The binder covered a largely helical stretch of the cell division protein ZapA, where a strip of leucine, valine, alanine and phenylalanine side chains ran between polar and charged neighbours.

Target sequence: MSESPVVRVQIFGAEYQIASHTDAEHTREVARYIDRKMREVANNLSLRSVSKIAVLTAVNLADELFKAQNAGQKMKQMANEKAKKLAQSVDQPVGD

Starting minibinder, 66 residues: MSIEEAEEIHKQGVDIMRRYIIEGVDVHDAAAEVKRLLRRVPPEFRTLRRILQLLIDLLEAEARAS

Modelled complex:
């Protein structure tokens, strides 16, 4: 038995019913975030087409996601390399 | 493929989308360009591949709506 609850949200002046497999409050927070991002795109570029506003908003969010994932991967790589170098330094036997 | 090379491909995909939306580049030409970028990405770069496929899907949906 599993039912997906439906959350009603408003994004850029339209109402949507979204199946939520998680917390409904989280789904509403995501919707408010998307709404804010769409309003920023529309205002900053003077775009009027909802379709183009949505596409560019999705592009901007994908860009932010990719950058965040790459930064996390680079930090993990740097931490691993520093740990390897530190382990190599302390593994050197001292004298005789 | 390095992370730096993946970042460059991603930047090119974003630039293509902005040219379509802001400069009015032909939607079919934009989709073809993103498809060429996707072909350069190895399967282990799943996030980049998913982002590029999303861009292609968005452009193709825009083409149908036109």
């Amino acid at each position: 038995m599993s039912e997906s609850p439906v959350v009603r949200v408003q994004i850029f002046g339209a109402e949507y019913q979204i199946a939520s497999h998680t917390d409904a409050e989280h789904t509403r927070e995501v919707a408010r975030y998307i709404d804010r991002k769409m309003r920023e795109v529309a205002n900053n570029l003077s775009l009027r087409s909802v379709s183009k506003i949505a596409v560019l908003t999705a592009v901007n969010l994908a860009d932010e996601l990719f950058k965040a994932q790459n930064a996390g991967q680079k930090m993990k790589q740097m931490a691993n390399e520093k740990a390897k170098k530190l382990a190599q330094s302390v593994d050197q036997p001292v004298g005789d | 493929m390095s992370i730096e090379e993946a970042e460059e491909i991603h930047k090119q995909g974003v630039d293509i989308m902005r040219r379509y939306i802001i400069e009015g580049v032909d939607v079919h030409d934009a989709a073809a360009e993103v498809k060429r970028l996707l072909r350069r990405v190895p399967p282990e770069f799943r996030t980049l591949r998913r982002i590029l496929q999303l861009l292609i899907d968005l452009l193709e949906a825009e083409a149908r709506a036109s």

Binder helices 1 and 3 lay along this strip, which included target V55, V59, A62 and F66. Helix 1 reached from target K74 at one end of the site to target L45 at the other. All structures and effects described here were computed, and none was measured in the laboratory. Each mutant was made from the running best, initially the starting design, and compared with it.

The substitution I21->R replaced a helix 1 isoleucine that rested against target L47, V55 and L56. This mutant was a poorer predicted binder and could not be placed reliably on the target. Arginine probably fitted badly because it brought a long, charged side chain to a cluster of hydrocarbon groups.

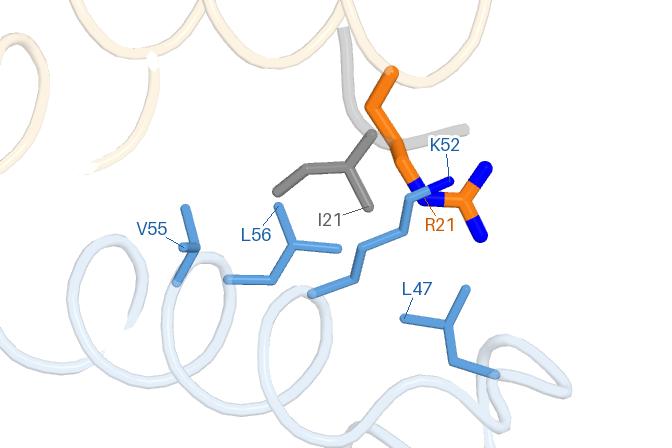
Binder I21->R beside target L47, K52, V55 and L56, with the old side chain in gray, the new one in orange and target residues in blue. In every panel, a dashed line is a polar contact in that particular model; only those that persist from model to model count as bonds in the text.

In A6->F, a helix 1 alanine that only grazed target F66 became an aromatic residue. Predicted affinity decreased, and the bound arrangement was uncertain. Although two phenylalanines can interact favorably, there may have been too little room here for a second ring.

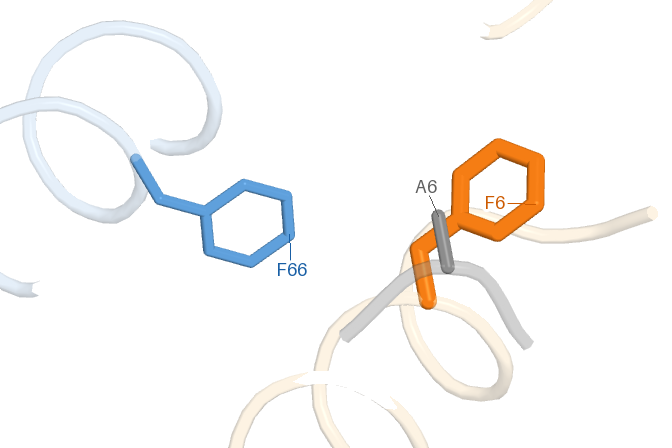
Binder A6->F near target F66.

Binder E7, also in helix 1, formed a salt bridge with target K74. With E7->H, the design was expected to be a weaker binder. No dependable model of its contacts emerged, but histidine is shorter than glutamate and mostly neutral, so loss of the charge pair was a likely cause.

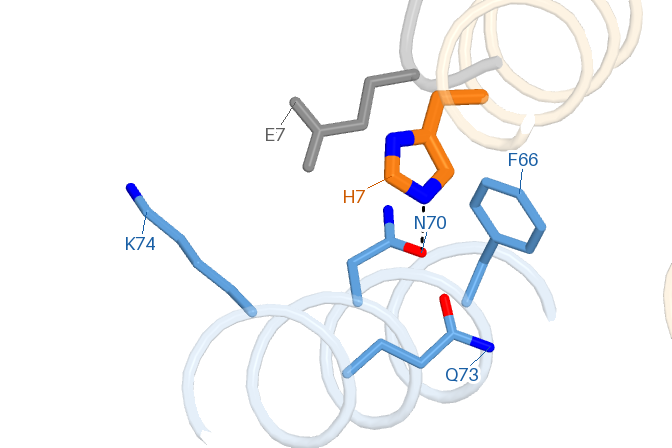
Binder E7->H with target F66, N70, Q73 and K74.

The substitution I21->V removed one carbon from the side chain facing target L47, V55 and L56. The mutant ranked higher and became the running best. Valine kept all of these contacts, and neighbouring binder Y20 now lay against target K52. The smaller hydrophobic group may have let this end of helix 1 settle more comfortably on the target.

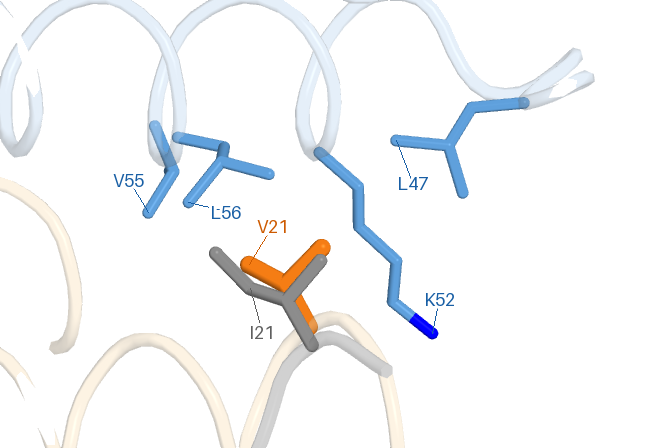
Binder I21->V with target L47, K52, V55 and L56.

At the same position, V21->Q put a polar amide where valine met target L47, V55 and L56. Predicted affinity decreased sharply, leaving no well-defined complex, and valine was retained. Together with the arginine result, this suggested that the patch favored a compact nonpolar residue, since burying a polar group costs it its hydrogen bonds to water.

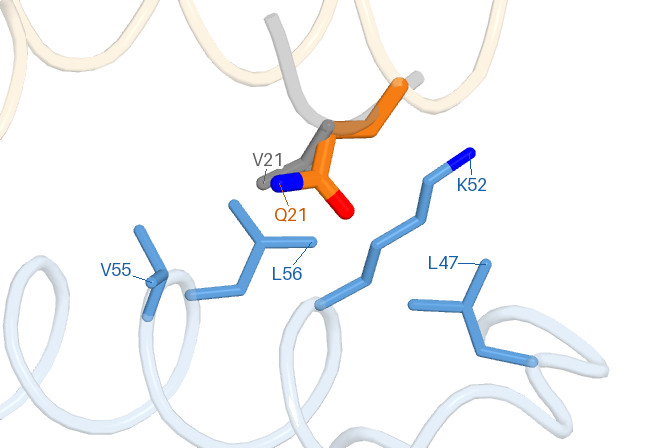
Binder V21->Q with target L47, K52, V55 and L56.

On helix 3, L48->D exchanged a leucine in contact with target F66 for aspartate. The result was a far poorer predicted binder whose position on the target was unresolved. A short, charged side chain probably could not cover the aromatic ring, and aspartate also tends to destabilize helices.

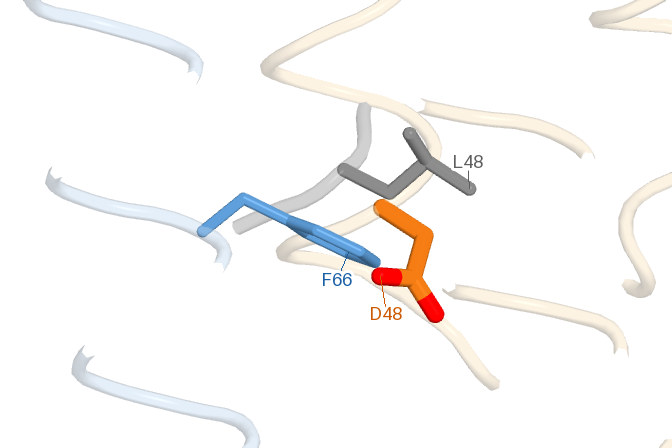
Binder L48->D beside target F66.

One turn along, binder I51 touched target A62 and F66. The I51->N mutant ranked lower, and its contacts could not be assigned with confidence. Asparagine is only somewhat smaller than isoleucine, so its polarity was the likelier problem against these nonpolar partners.

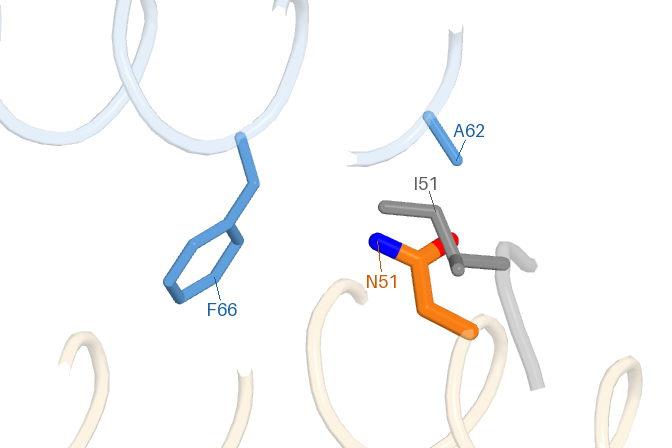
Binder I51->N with target A62 and F66.

Binder T47 in helix 3 lay against target L65 and Q69 and made a hydrogen bond to the latter. With T47->L, predicted affinity increased greatly, and the substitution joined I21->V in the running best. Leucine gave up the hydrogen bond but still touched both residues and also reached target F66. The added nonpolar burial probably outweighed a polar bond that water could replace.

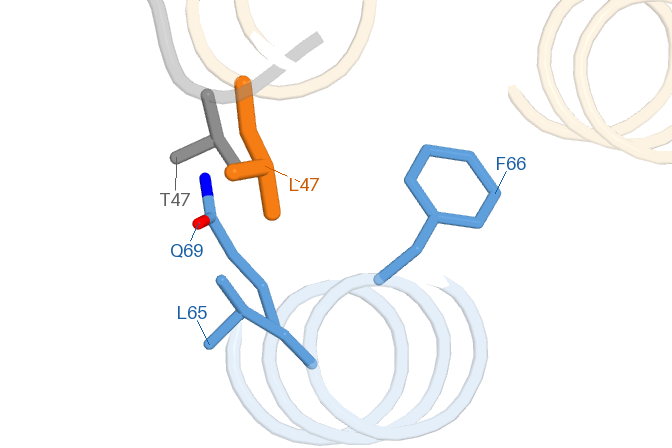
Binder T47->L with target L65, F66 and Q69.

Farther along helix 3, L58->F enlarged a leucine that made only light contact with target V55 and A58 in the running best. This mutant was expected to be a much weaker binder, and no reliable bound structure was obtained. The rigid ring may have crowded the target helix, since a light contact need not mean that there is space to fill.

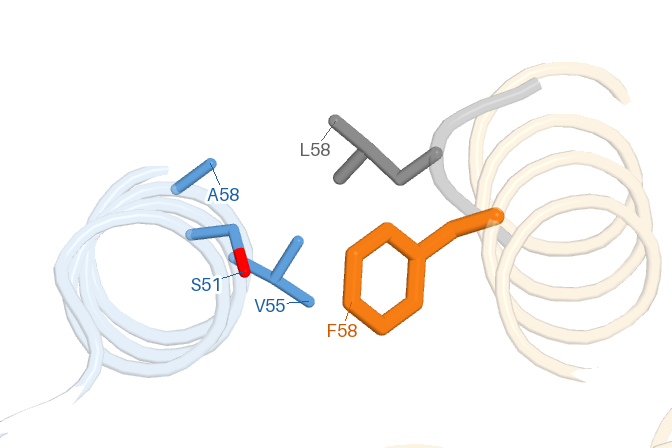
Binder L58->F with target S51, V55 and A58.

In helix 1, binder H10 sat against target D63 and F66 and was hydrogen-bonded to the aspartate. The H10->I mutant ranked far lower. Its binding geometry was uncertain, so the cause could only be inferred. Isoleucine branches next to the backbone, and that shape may have kept it from extending between the two target residues as histidine did.

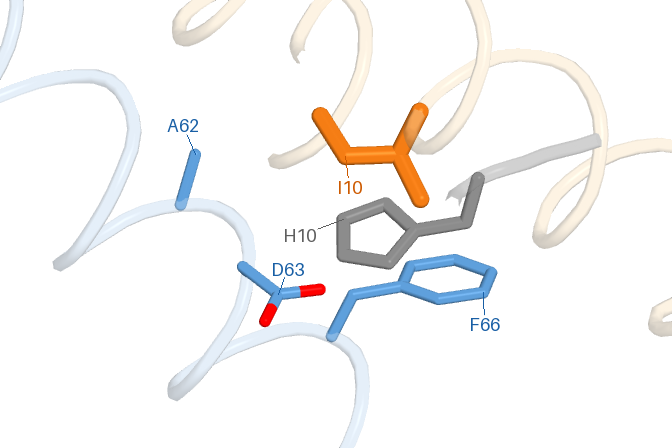
Binder H10->I with target A62, D63 and F66.

The substitution L55->I moved the branch point of a helix 3 side chain that just brushed target V59. Predicted affinity decreased steeply. Yet isoleucine made contact with V59, and binder M17 gained a contact with target V55, so the contacts did not explain the result. Branching close to the backbone may have been awkward at this point in the helix.

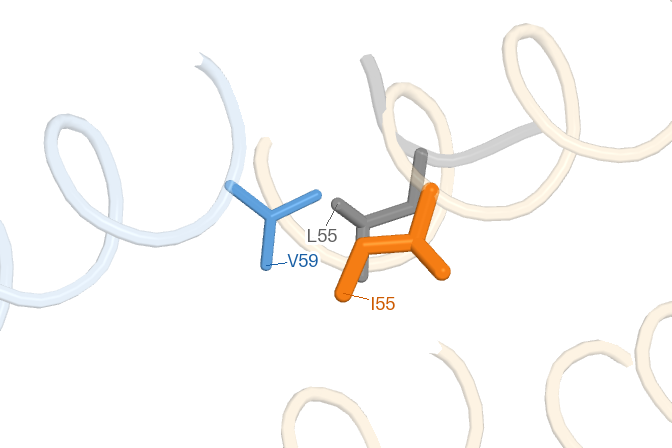
Binder L55->I beside target V59.

In L55->F, the same leucine, with its marginal contact to target V59, was replaced by an aromatic residue. This mutant was a better predicted binder, and the substitution was carried forward with I21->V + T47->L. The ring lay across target V59 and A62, while binder V21 regained a contact with target V55 that had lapsed in the previous running best. Phenylalanine probably spanned a gap that neither leucine nor isoleucine could fill.

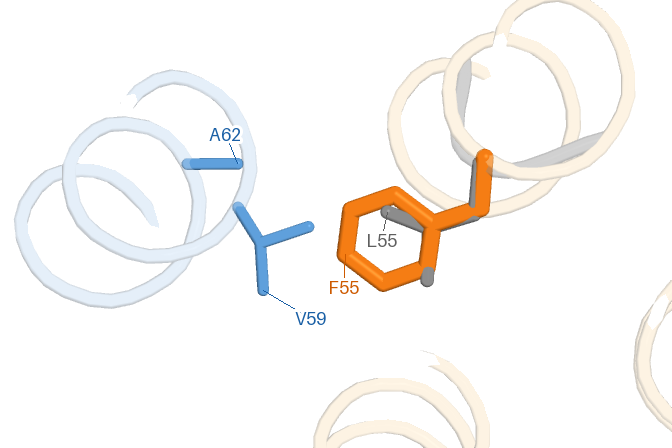
Binder L55->F with target V59 and A62.

Binder V34 lay in helix 2 and had no persistent contact with the target. Adding a carbon through V34->I left predicted affinity essentially unchanged, and the running best kept its valine. Isoleucine did not engage the target either, as was reasonable for a conservative change away from the binding face.

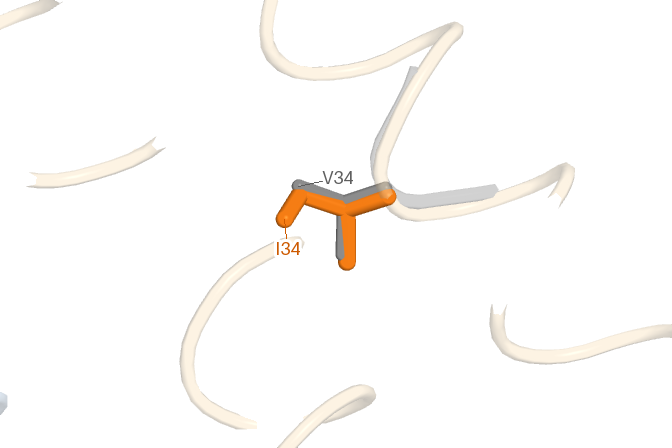
Binder V34->I, with no target residue near enough to be drawn.

Near the end of helix 1, I22->Y replaced an isoleucine that touched target L45. The mutant was expected to be a weaker binder. Tyrosine reached both L45 and L56 of the target, but binder V21 lost its contact with target V55. The larger ring may have gained its extra contact by shifting its neighbour out of place.

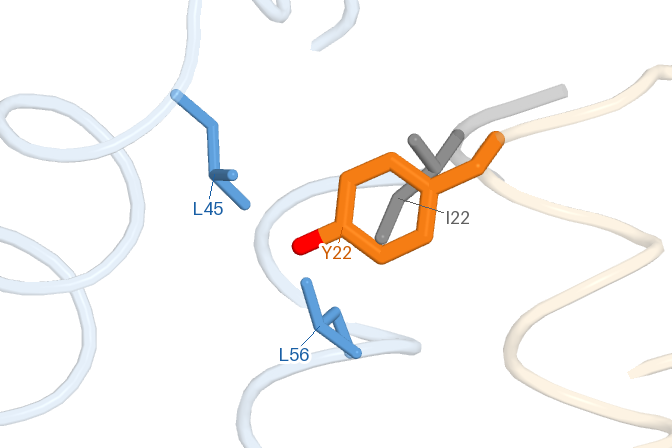
Binder I22->Y with target L45 and L56.

The substitution I51->V shortened the helix 3 side chain lying against target A62 and F66. This mutant ranked about level with the running best and was not adopted. Valine kept the contact with A62, but neither it nor binder E7 now touched F66. Set beside the asparagine result, this suggested that nonpolar character mattered more at position 51 than full reach.

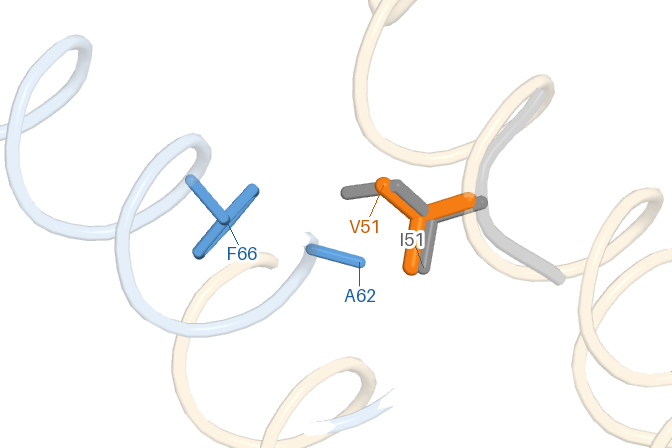
Binder I51->V with target A62 and F66.

With H10->M, a flexible, unbranched side chain replaced the histidine that touched target F66 and hydrogen-bonded to target D63. Predicted affinity hardly moved, and histidine stayed. Methionine contacted both residues without the hydrogen bond. That bond therefore appeared dispensable, which supported shape as the explanation for the isoleucine result.

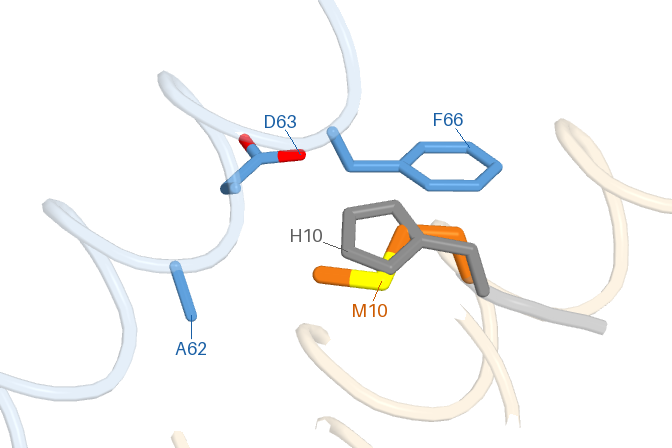
Binder H10->M with target A62, D63 and F66.

The substitution I22->V trimmed the helix 1 residue resting on target L45. The mutant was a comparable predicted binder, and the running best was unchanged. Valine only skimmed L45, suggesting that close contact at this edge contributed little and that a smaller residue was easier to accommodate than tyrosine.

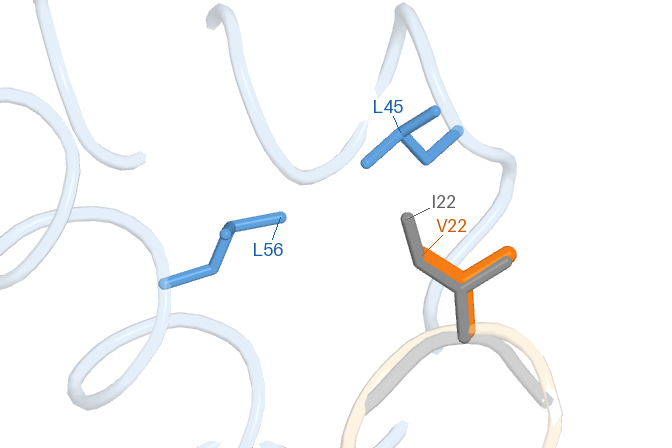
Binder I22->V with target L45 and L56.

The best design overall carried I21->V + T47->L + L55->F. It ranked far higher than the starting design, and its interface was modelled with confidence.

Final sequence: MSIEEAEEIHKQGVDIMRRYVIEGVDVHDAAAEVKRLLRRVPPEFRLLRRILQLFIDLLEAEARAS

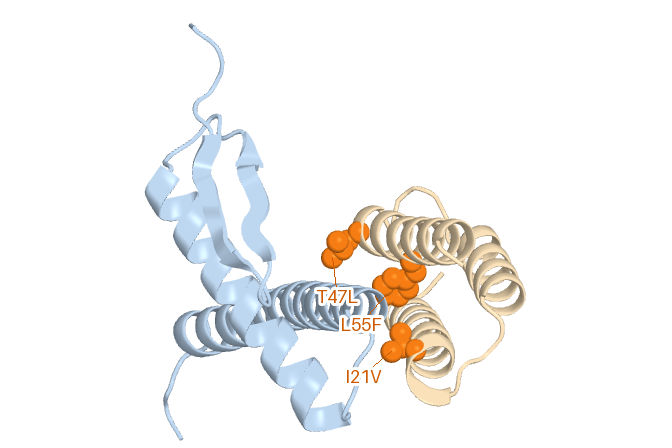
The final complex, with the target in pale blue, the binder in pale orange and the side chains changed by I21->V + T47->L + L55->F as orange spheres.

The predictions favored a binder that covered the nonpolar strip of ZapA with closely fitted hydrophobic side chains. On helix 3, this meant leucines at 47 and 48 around target F66, isoleucine or valine at 51 against target A62, phenylalanine at 55 over target V59 and A62, and leucine at 58 beside target V55. On helix 1, it meant a compact valine at 21 against target L47, V55 and L56, isoleucine or valine at 22, and histidine or methionine at 10 to reach target D63 and F66. Glutamate was favored over histidine at binder position 7, where it paired with target K74 and hydrogen-bonded to target N70. Binder V14 and M17 on target V59, binder Y20 on target K52, and the hydrogen bond from binder E62 to target S51 completed the modelled interface, although these positions were not varied.

The predictions disfavored polar or charged residues at binder positions 21, 48 and 51, aromatic rings at 6, 22 and 58, and isoleucine at 10 and 55. Hydrophobicity alone was thus a poor guide: predicted affinity increased with a smaller side chain at 21 and with larger ones at 47 and 55, each apparently matching the space that the target offered.